Student: The target is the toxin component of a Fic family toxin-antitoxin system from an unclassified Streptomyces, possibly just one domain.

Target sequence: MEPHIDVPWILEVAQAAGANDPAPDDYGVPVSAVARHRTELFEQPVYSGPYAKAAALVHTLGRCRWLERSNLAVAAATGVMYLEATGIAVKPTRDDAVALRDLLLDPTCTAAKIATLLRSWPTAS

Starting minibinder: MSLEELKERFVKNTKRMIRRMLRSIKKMKKKVKEAKKNGEDPTAAIINFILGLRTLKQFLRKRRKEYKKLEKLIKKKKKRKGKKN

Structure prediction before any mutation:
Amino acid sequence: MEPHIDVPWILEVAQAAGANDPAPDDYGVPVSAVARHRTELFEQPVYSGPYAKAAALVHTLGRCRWLERSNLAVAAATGVMYLEATGIAVKPTRDDAVALRDLLLDPTCTAAKIATLLRSWPTAS
Amino acid sequence: MSLEELKERFVKNTKRMIRRMLRSIKKMKKKVKEAKKNGEDPTAAIINFILGLRTLKQFLRKRRKEYKKLEKLIKKKKKRKGKKN
């Protein structure tokens, strides 16, 4: 069962994960992230499954600057919080978090590459 | 943590979020004024201002619904403790 993610939900994540309560500079970015992760073509999800949907959120929020600060941290936290909301309790190591940050800074970053990385993260049972 | 403590944290977090969004919206309004003052097209700034206001309305609607649920839980707990002997 998919959780309902909206812009206020992303702002709650930003409040929790952002340094010194970063304010949005561009509301179009989280609006787009929400729309992207739930996109369907011919009644089929473009991003199928929780990891692909989480990756779509992380990709958009991490590569399109929209907060005063902490954009990468908020993007990563959104991925974690989304997976947890779907029932997947990920436990990334420090190296896993660094790998995601490095991927987001890489010009070749794609949502598919992020999804692969998220799938590699250890989970709690 | 008690339900009353959860309610207090919920209100505090809601107020913090409202202040943050209002600060963001105020910045966008300032950008609209600056664009007009400089003879620039303010359209992008106006659209972002509108999206900010829509987001604030949506946030408030969600928080009102969640607050109602929390108040029902507190009433239910008080009802169990306050049952007539």

All structures and outcomes here are computed predictions, and real binding may differ.

What happens with the binder mutations M17L and T55V?

Tutor: Met17, in helix 1, lies against the target's Leu11, Glu12 and Gln15; Thr55, in helix 2, meets its Val7 and Tyr27. The modelled interface deteriorates, leaving no reliable placement for the binder. Either mutation could be responsible, so we keep the starting design.

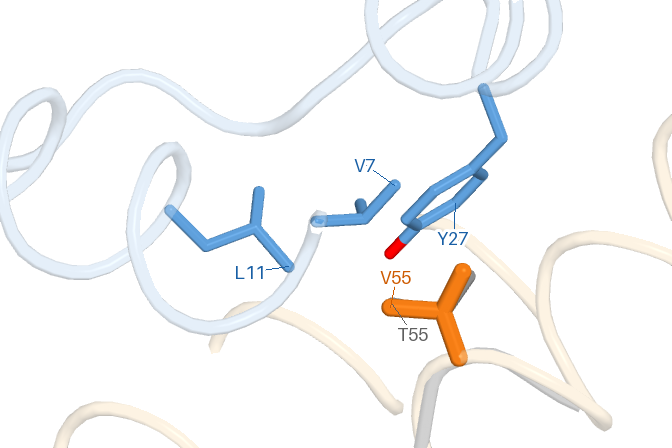
T55V beside target Val7, Leu11 and Tyr27, with the old side chain gray, the new one orange and target residues blue. Only one of the repeated predictions is pictured each time, with dashes for its possible hydrogen bonds; the text counts only contacts that most of the models share.

Student: What about S24A with L51P?

Tutor: The binder's Ser24 hydrogen-bonds to the target's Pro24 backbone and Tyr27, and Leu51 rests on that same tyrosine. Predicted affinity falls sharply, and the pose becomes uncertain. Alanine lacks the hydroxyl and proline tends to break helices, so both are suspects.

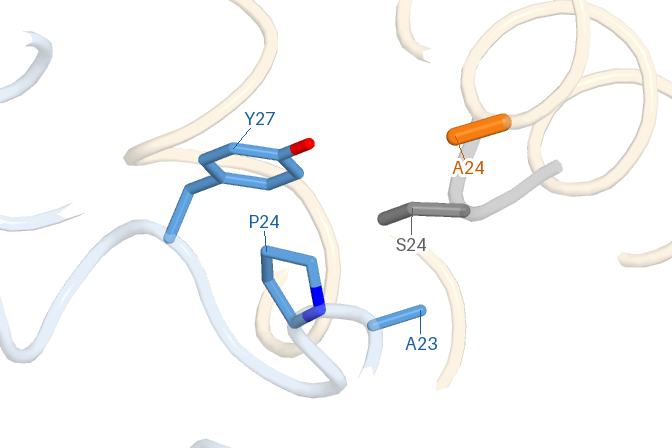
S24A, overlaid on the earlier pose, with target Ala23, Pro24 and Tyr27.

Student: And K62N?

Tutor: Lys62, in helix 2, touches the target's Pro8 and forms a salt bridge with its Asp6. The modelled interaction is essentially unchanged. Asparagine hydrogen-bonds to Asp6, as the binder's Gln58 now does, which may offset the lost charge. The starting design remains the current lead.

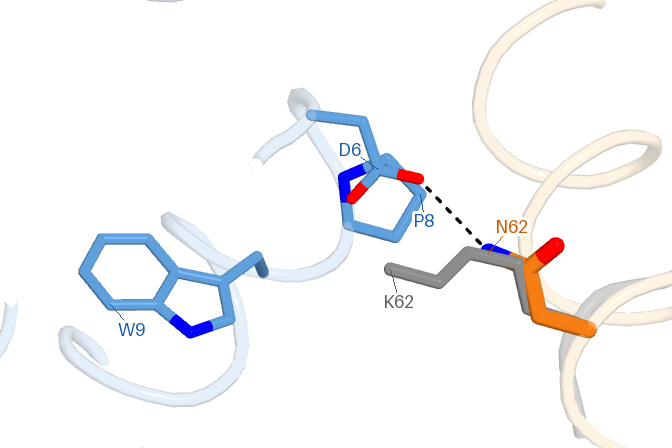
K62N with target Asp6, Pro8 and Trp9.

Student: How does L51S fare?

Tutor: It replaces the leucine against target Tyr27. The modelled interaction gets much weaker, with no dependable pose. A small polar serine probably cannot supply the hydrophobic cover that ring needs.

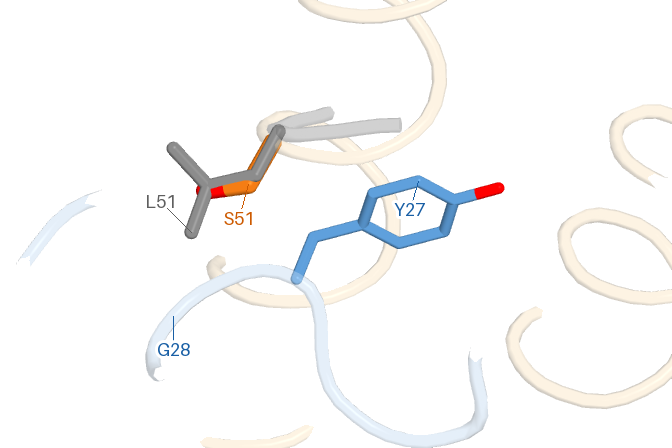
L51S with target Tyr27 and Gly28.

Student: What does S24E do?

Tutor: It removes the hydroxyl that bonds to the target's Pro24 backbone and Tyr27. The modelled interface deteriorates badly, and the binder's position is unresolved. Glutamate is probably too large here, and brings negative charge near target Asp25 and Glu68.

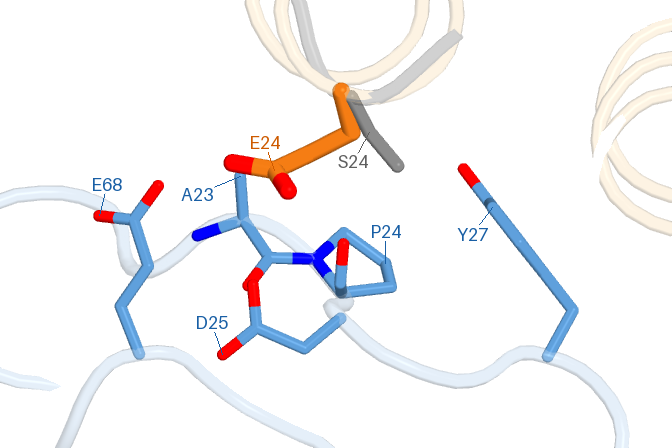
S24E, overlaid on the earlier pose, with target Ala23, Pro24, Asp25, Tyr27 and Glu68.

Student: Suppose we combine R23I and Q58F?

Tutor: Binder Arg23 bonds to the target's Asp21 backbone and pairs with Glu68, while Gln58 touches its Pro8. Predicted affinity falls. Phe58 meets Asp6 and Pro8, but Ile23 makes no lasting contact, and binder Arg20 takes over its partners while leaving target Gln15 and Pro22. Losing Arg23 is a plausible cause, though not isolated.

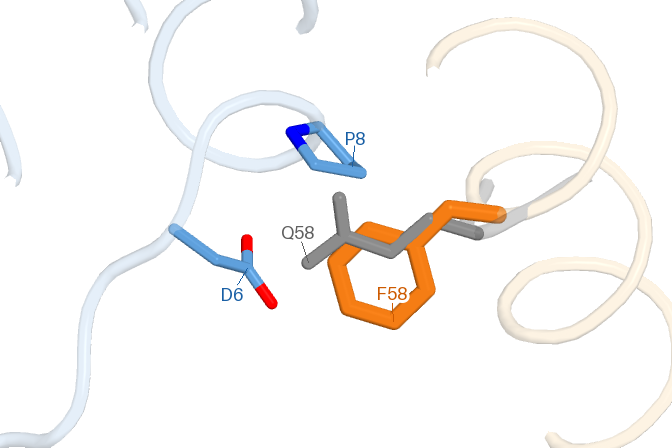
Q58F with target Asp6 and Pro8.

Student: And R23Y with S24I?

Tutor: These neighbours both hydrogen-bond to the backbone of the target's loop, at Asp21 and Pro24. There is a large fall in predicted affinity, and no trustworthy pose emerges. Losing those bonds, losing a charge or crowding the loop could each contribute.

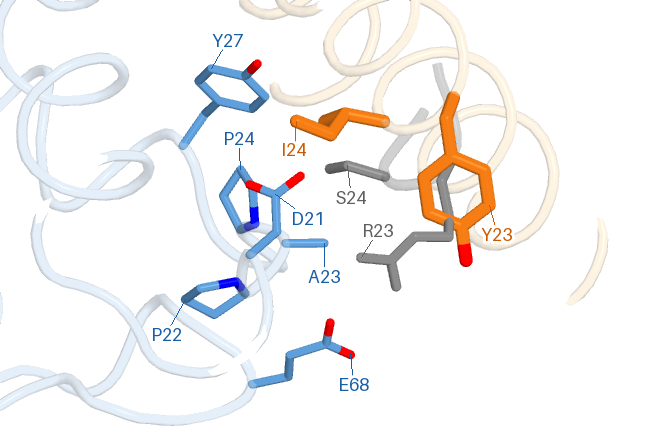
S24I and R23Y with target Asp21, Pro22, Ala23, Pro24, Tyr27 and Glu68.

Student: What about I25L?

Tutor: Ile25 sits in helix 1 without consistently touching the target. The modelled interface improves, and this candidate becomes the current lead. Leucine stays off the target too, but binder Asn48 trades a hydrogen bond to Asp26 for one to the Asp25 backbone, and Gln58 bonds to Asp6. The effect is presumably indirect, perhaps through how the helices settle together.

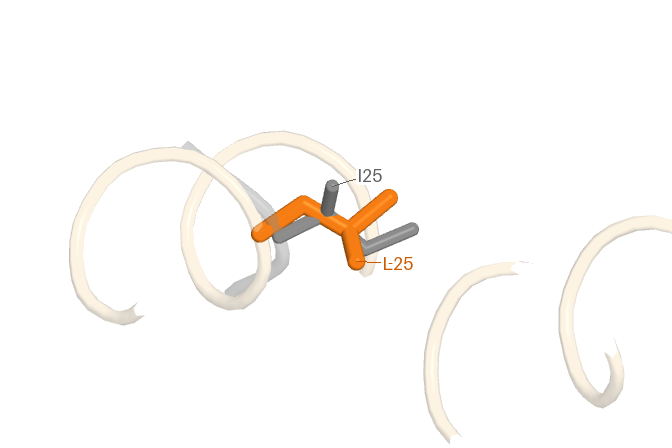
I25L, with no target residue close enough to draw.

Student: Now F10H with M17L?

Tutor: Binder Phe10 has no regular target partner, whereas Met17 spans Leu11, Glu12 and Gln15. The modelled interaction gets weaker. His10 makes no contact, and Leu17 keeps only Leu11. Leucine's shorter reach may be to blame, although F10H could matter too.

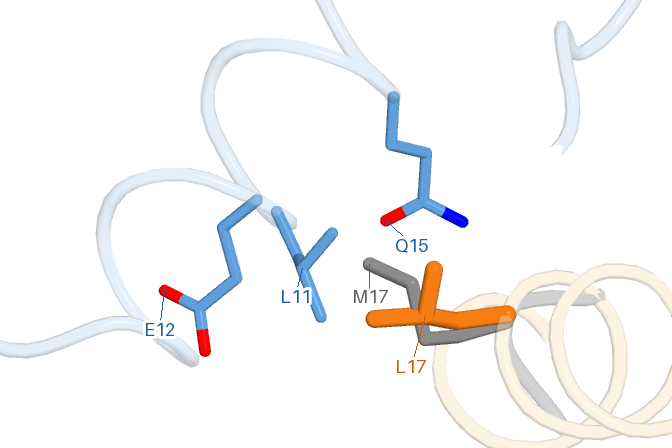
M17L with target Leu11, Glu12 and Gln15.

Student: How about K27R and R63K?

Tutor: Binder Lys27 pairs with the target's Asp25 and Glu68, and Arg63 with its Glu12. Predicted affinity holds steady, so the current lead stays. The salt bridges survive and Arg27 adds a bond to the target's Pro24 backbone, suggesting either positive residue can serve.

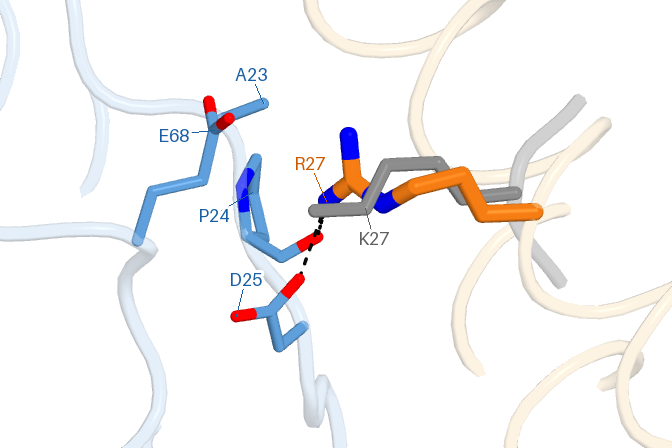
K27R with target Ala23, Pro24, Asp25 and Glu68.

Student: What do R20M and K62R do?

Tutor: Binder Arg20 bonds to the target's Leu11 backbone, pairs with Asp21, and lies along Gln15 and the loop through Pro24. Lys62 meets target Asp6 and Pro8. Predicted affinity rises substantially, and both mutations enter the current lead. Met20 rests on Asp21 and Ala23, Arg62 keeps the Asp6 salt bridge, and binder Asn13 gains a hydrogen bond to Gln15. Methionine may suit this partly nonpolar loop better, but neither mutation can be credited alone.

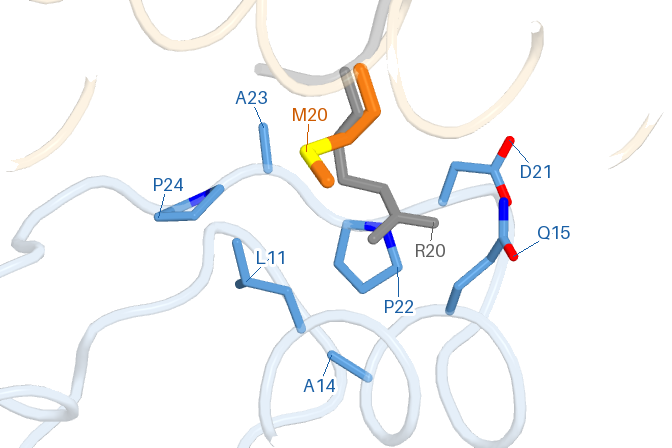
R20M with target Leu11, Ala14, Gln15, Asp21, Pro22, Ala23 and Pro24.

Student: And T55V with K76E?

Tutor: Binder Thr55 now touches target Val7, Pro8 and Tyr27, while Lys76 is away from the interface. The modelled interface is about as good as before, and neither mutation is kept. The similarly shaped valine retains those contacts, so the hydroxyl seems dispensable; Glu76 stays clear of the target.

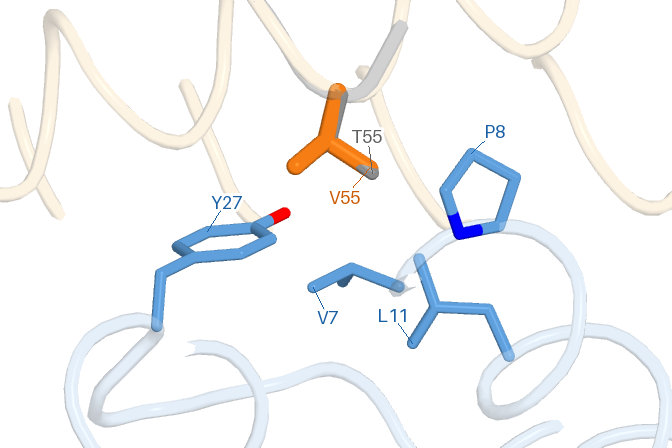
T55V with target Val7, Pro8, Leu11 and Tyr27.

Student: What if M17L and T55V go into this lead?

Tutor: Met17 still spans target Leu11, Glu12 and Gln15, and Thr55 has the partners just described. The modelled interaction weakens. Val55 keeps its contacts, but Leu17 loses Leu11, and binder Asn13 loses its bond to Gln15. Since the previous candidate tolerated valine, M17L is the likelier cause.

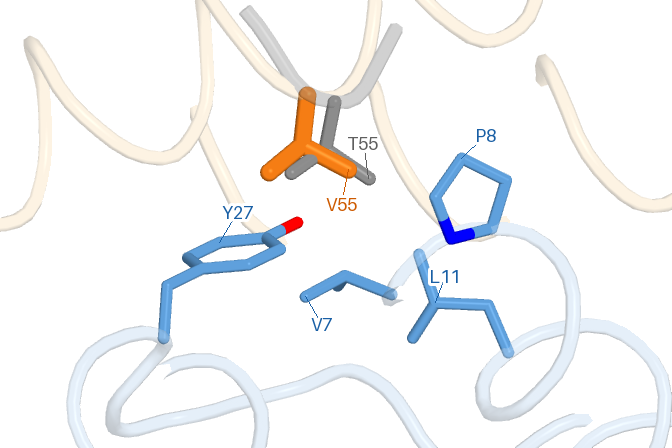
T55V with target Val7, Pro8, Leu11 and Tyr27.

Student: How do M17F and R62V fare?

Tutor: They replace that same methionine and the arginine paired with target Asp6. The modelled interface deteriorates severely. Phe17 reaches only Leu11, and Val62 loses touch with the target. A rigid ring may fit poorly where a flexible chain lay, and valine cannot bond to aspartate; their shares are unclear.

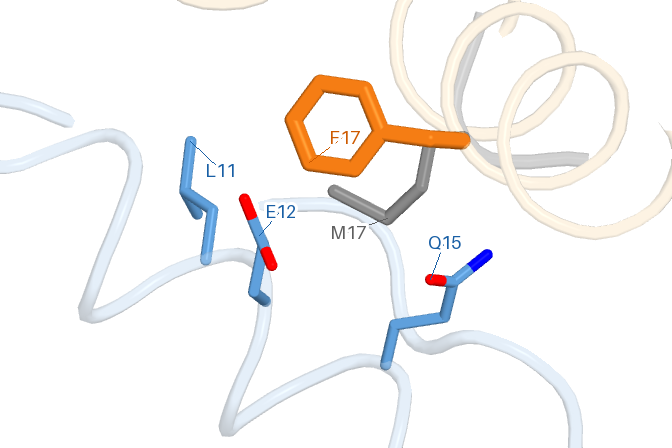
M17F with target Leu11, Glu12 and Gln15.

Student: What about L56Y and R62N?

Tutor: Leu56, in helix 2, has no persistent target contact, and Arg62 holds the Asp6 salt bridge. The modelled interaction gets stronger, making this the current lead. Asn62 hydrogen-bonds to Asp6, while Tyr56 stays off the target. Asparagine made little difference earlier, so tyrosine may help indirectly, but the contacts don't explain the gain.

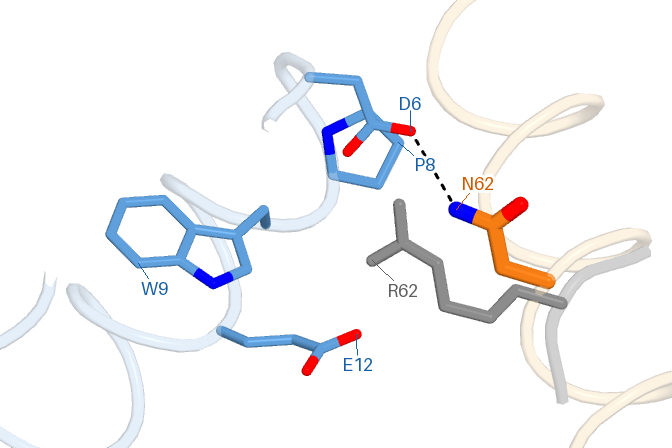
R62N with target Asp6, Pro8, Trp9 and Glu12.

Student: And R63K with R64K?

Tutor: Binder Arg63 pairs with target Glu12; Arg64 has no stable partner there. Predicted affinity barely moves, and we keep the current lead. Lys63 preserves the salt bridge and Lys64 makes no contact, again suggesting that charge is what counts at 63.

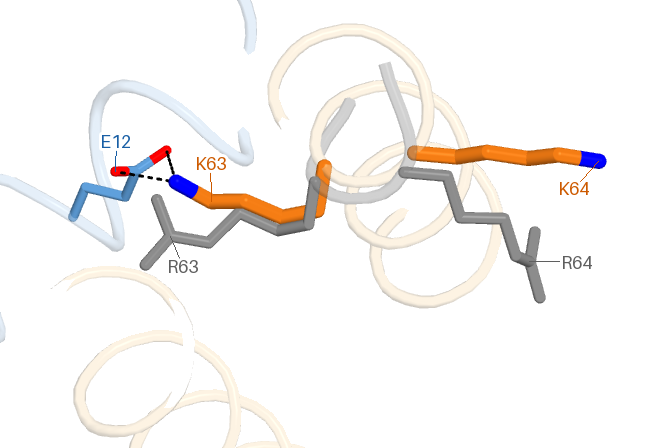
R63K and R64K with target Glu12.

Student: What happens with R23K and S24R?

Tutor: Binder Arg23 holds the target's Asp21 backbone and Glu68, close to its like-charged Arg69. Ser24 bonds to the target's Pro24 backbone and Tyr27. Predicted affinity falls steeply, with no credible pose. Lysine keeps the charge, so I suspect the bulky Arg24, especially as every replacement of this serine has accompanied a large loss.

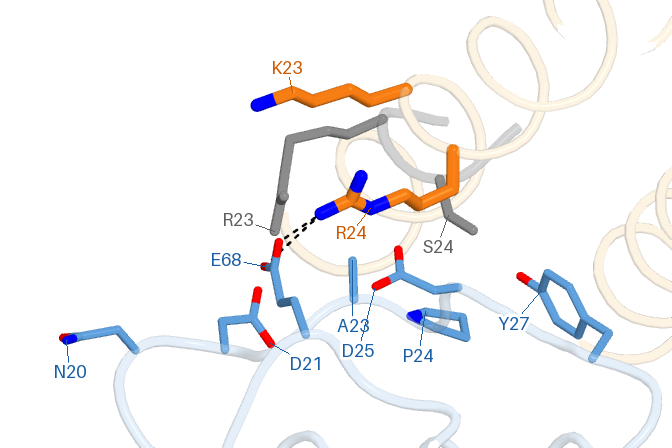
S24R and R23K with target Asn20, Asp21, Ala23, Pro24, Asp25, Tyr27 and Glu68.

Student: How about R16Y and F59Y?

Tutor: Binder Arg16 lies against target Gln15 and pairs with Asp21, while Phe59 covers Pro8. The modelled interaction becomes far weaker. Tyr16 only grazes its partners, Tyr59 meets Pro8 and Glu12, and binder Asn62 loses its bond to Asp6. The missing salt bridge is a likely cost, though the added hydroxyl at 59 may also disturb the fit.

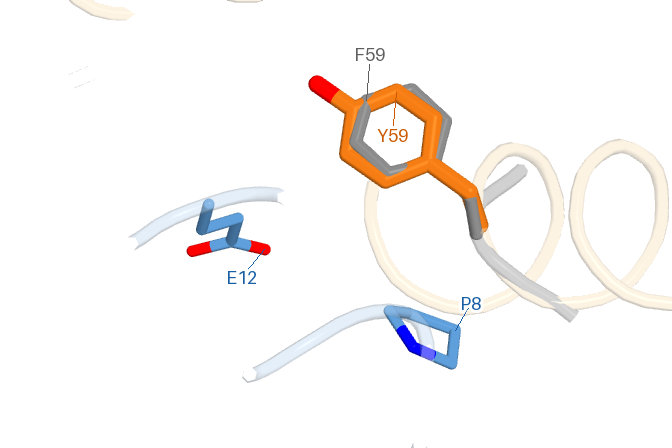
F59Y with target Pro8 and Glu12.

Student: And N13F?

Tutor: Binder Asn13 makes a backbone hydrogen bond with target Gln15. The modelled interface is much the same, so the mutation is not kept. Phenylalanine lies against Glu12 and Gln15, perhaps replacing that bond with comparable packing.

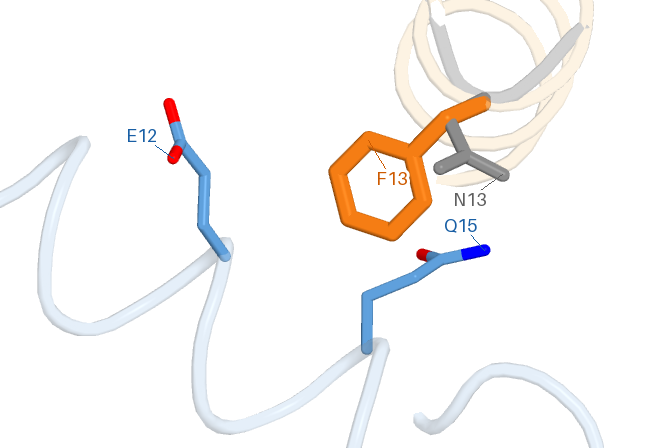
N13F with target Glu12 and Gln15.

Student: Which design comes out best, then?

Tutor: The one carrying R20M, I25L, L56Y and Asn62 in place of the original lysine. Its interface is confidently modelled, and its predicted affinity is far above the start.

Best design: MSLEELKERFVKNTKRMIRMMLRSLKKMKKKVKEAKKNGEDPTAAIINFILGLRTYKQFLRNRRKEYKKLEKLIKKKKKRKGKKN

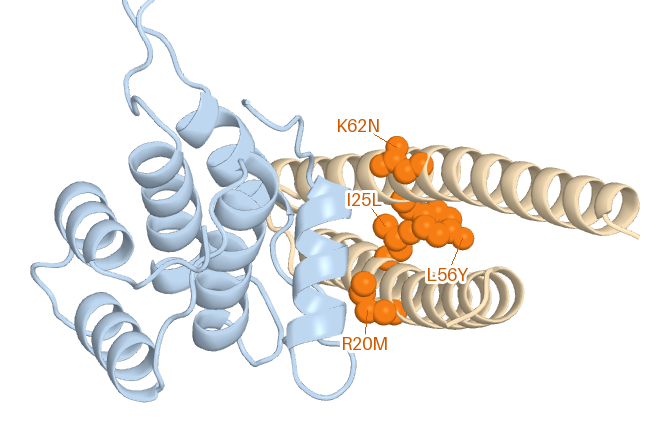
The final complex, with the target pale blue, the binder pale orange and side chains differing from the start as orange spheres.

Student: What does this target want from a binder?

Tutor: The predictions favor a hydrophobic centre bordered by positive charges. Around target Tyr27, they favor a small hydrogen-bonding serine at binder position 24 and leucine at 51. Flexible Met17 suits the target's Leu11, Glu12 and Gln15, with Met20 along the Asp21 loop. Threonine or valine at 55 and Phe59 cover target Pro8.

Binder Arg16, Arg23 and either lysine or arginine at 27 and 63 meet the target's Asp21, Glu68, Asp25 and Glu12. Position 62 appears to need a hydrogen-bond donor for Asp6, charged or not. Leu25 and Tyr56 belong to the favored design without contacting the target.

The predictions argue most clearly against enlarging Ser24 or putting a small polar residue at 51. From paired mutations, they also discourage proline at 51, replacing Met17, and removing the side chains at 16, 23 and 62 that engage the target's acidic residues.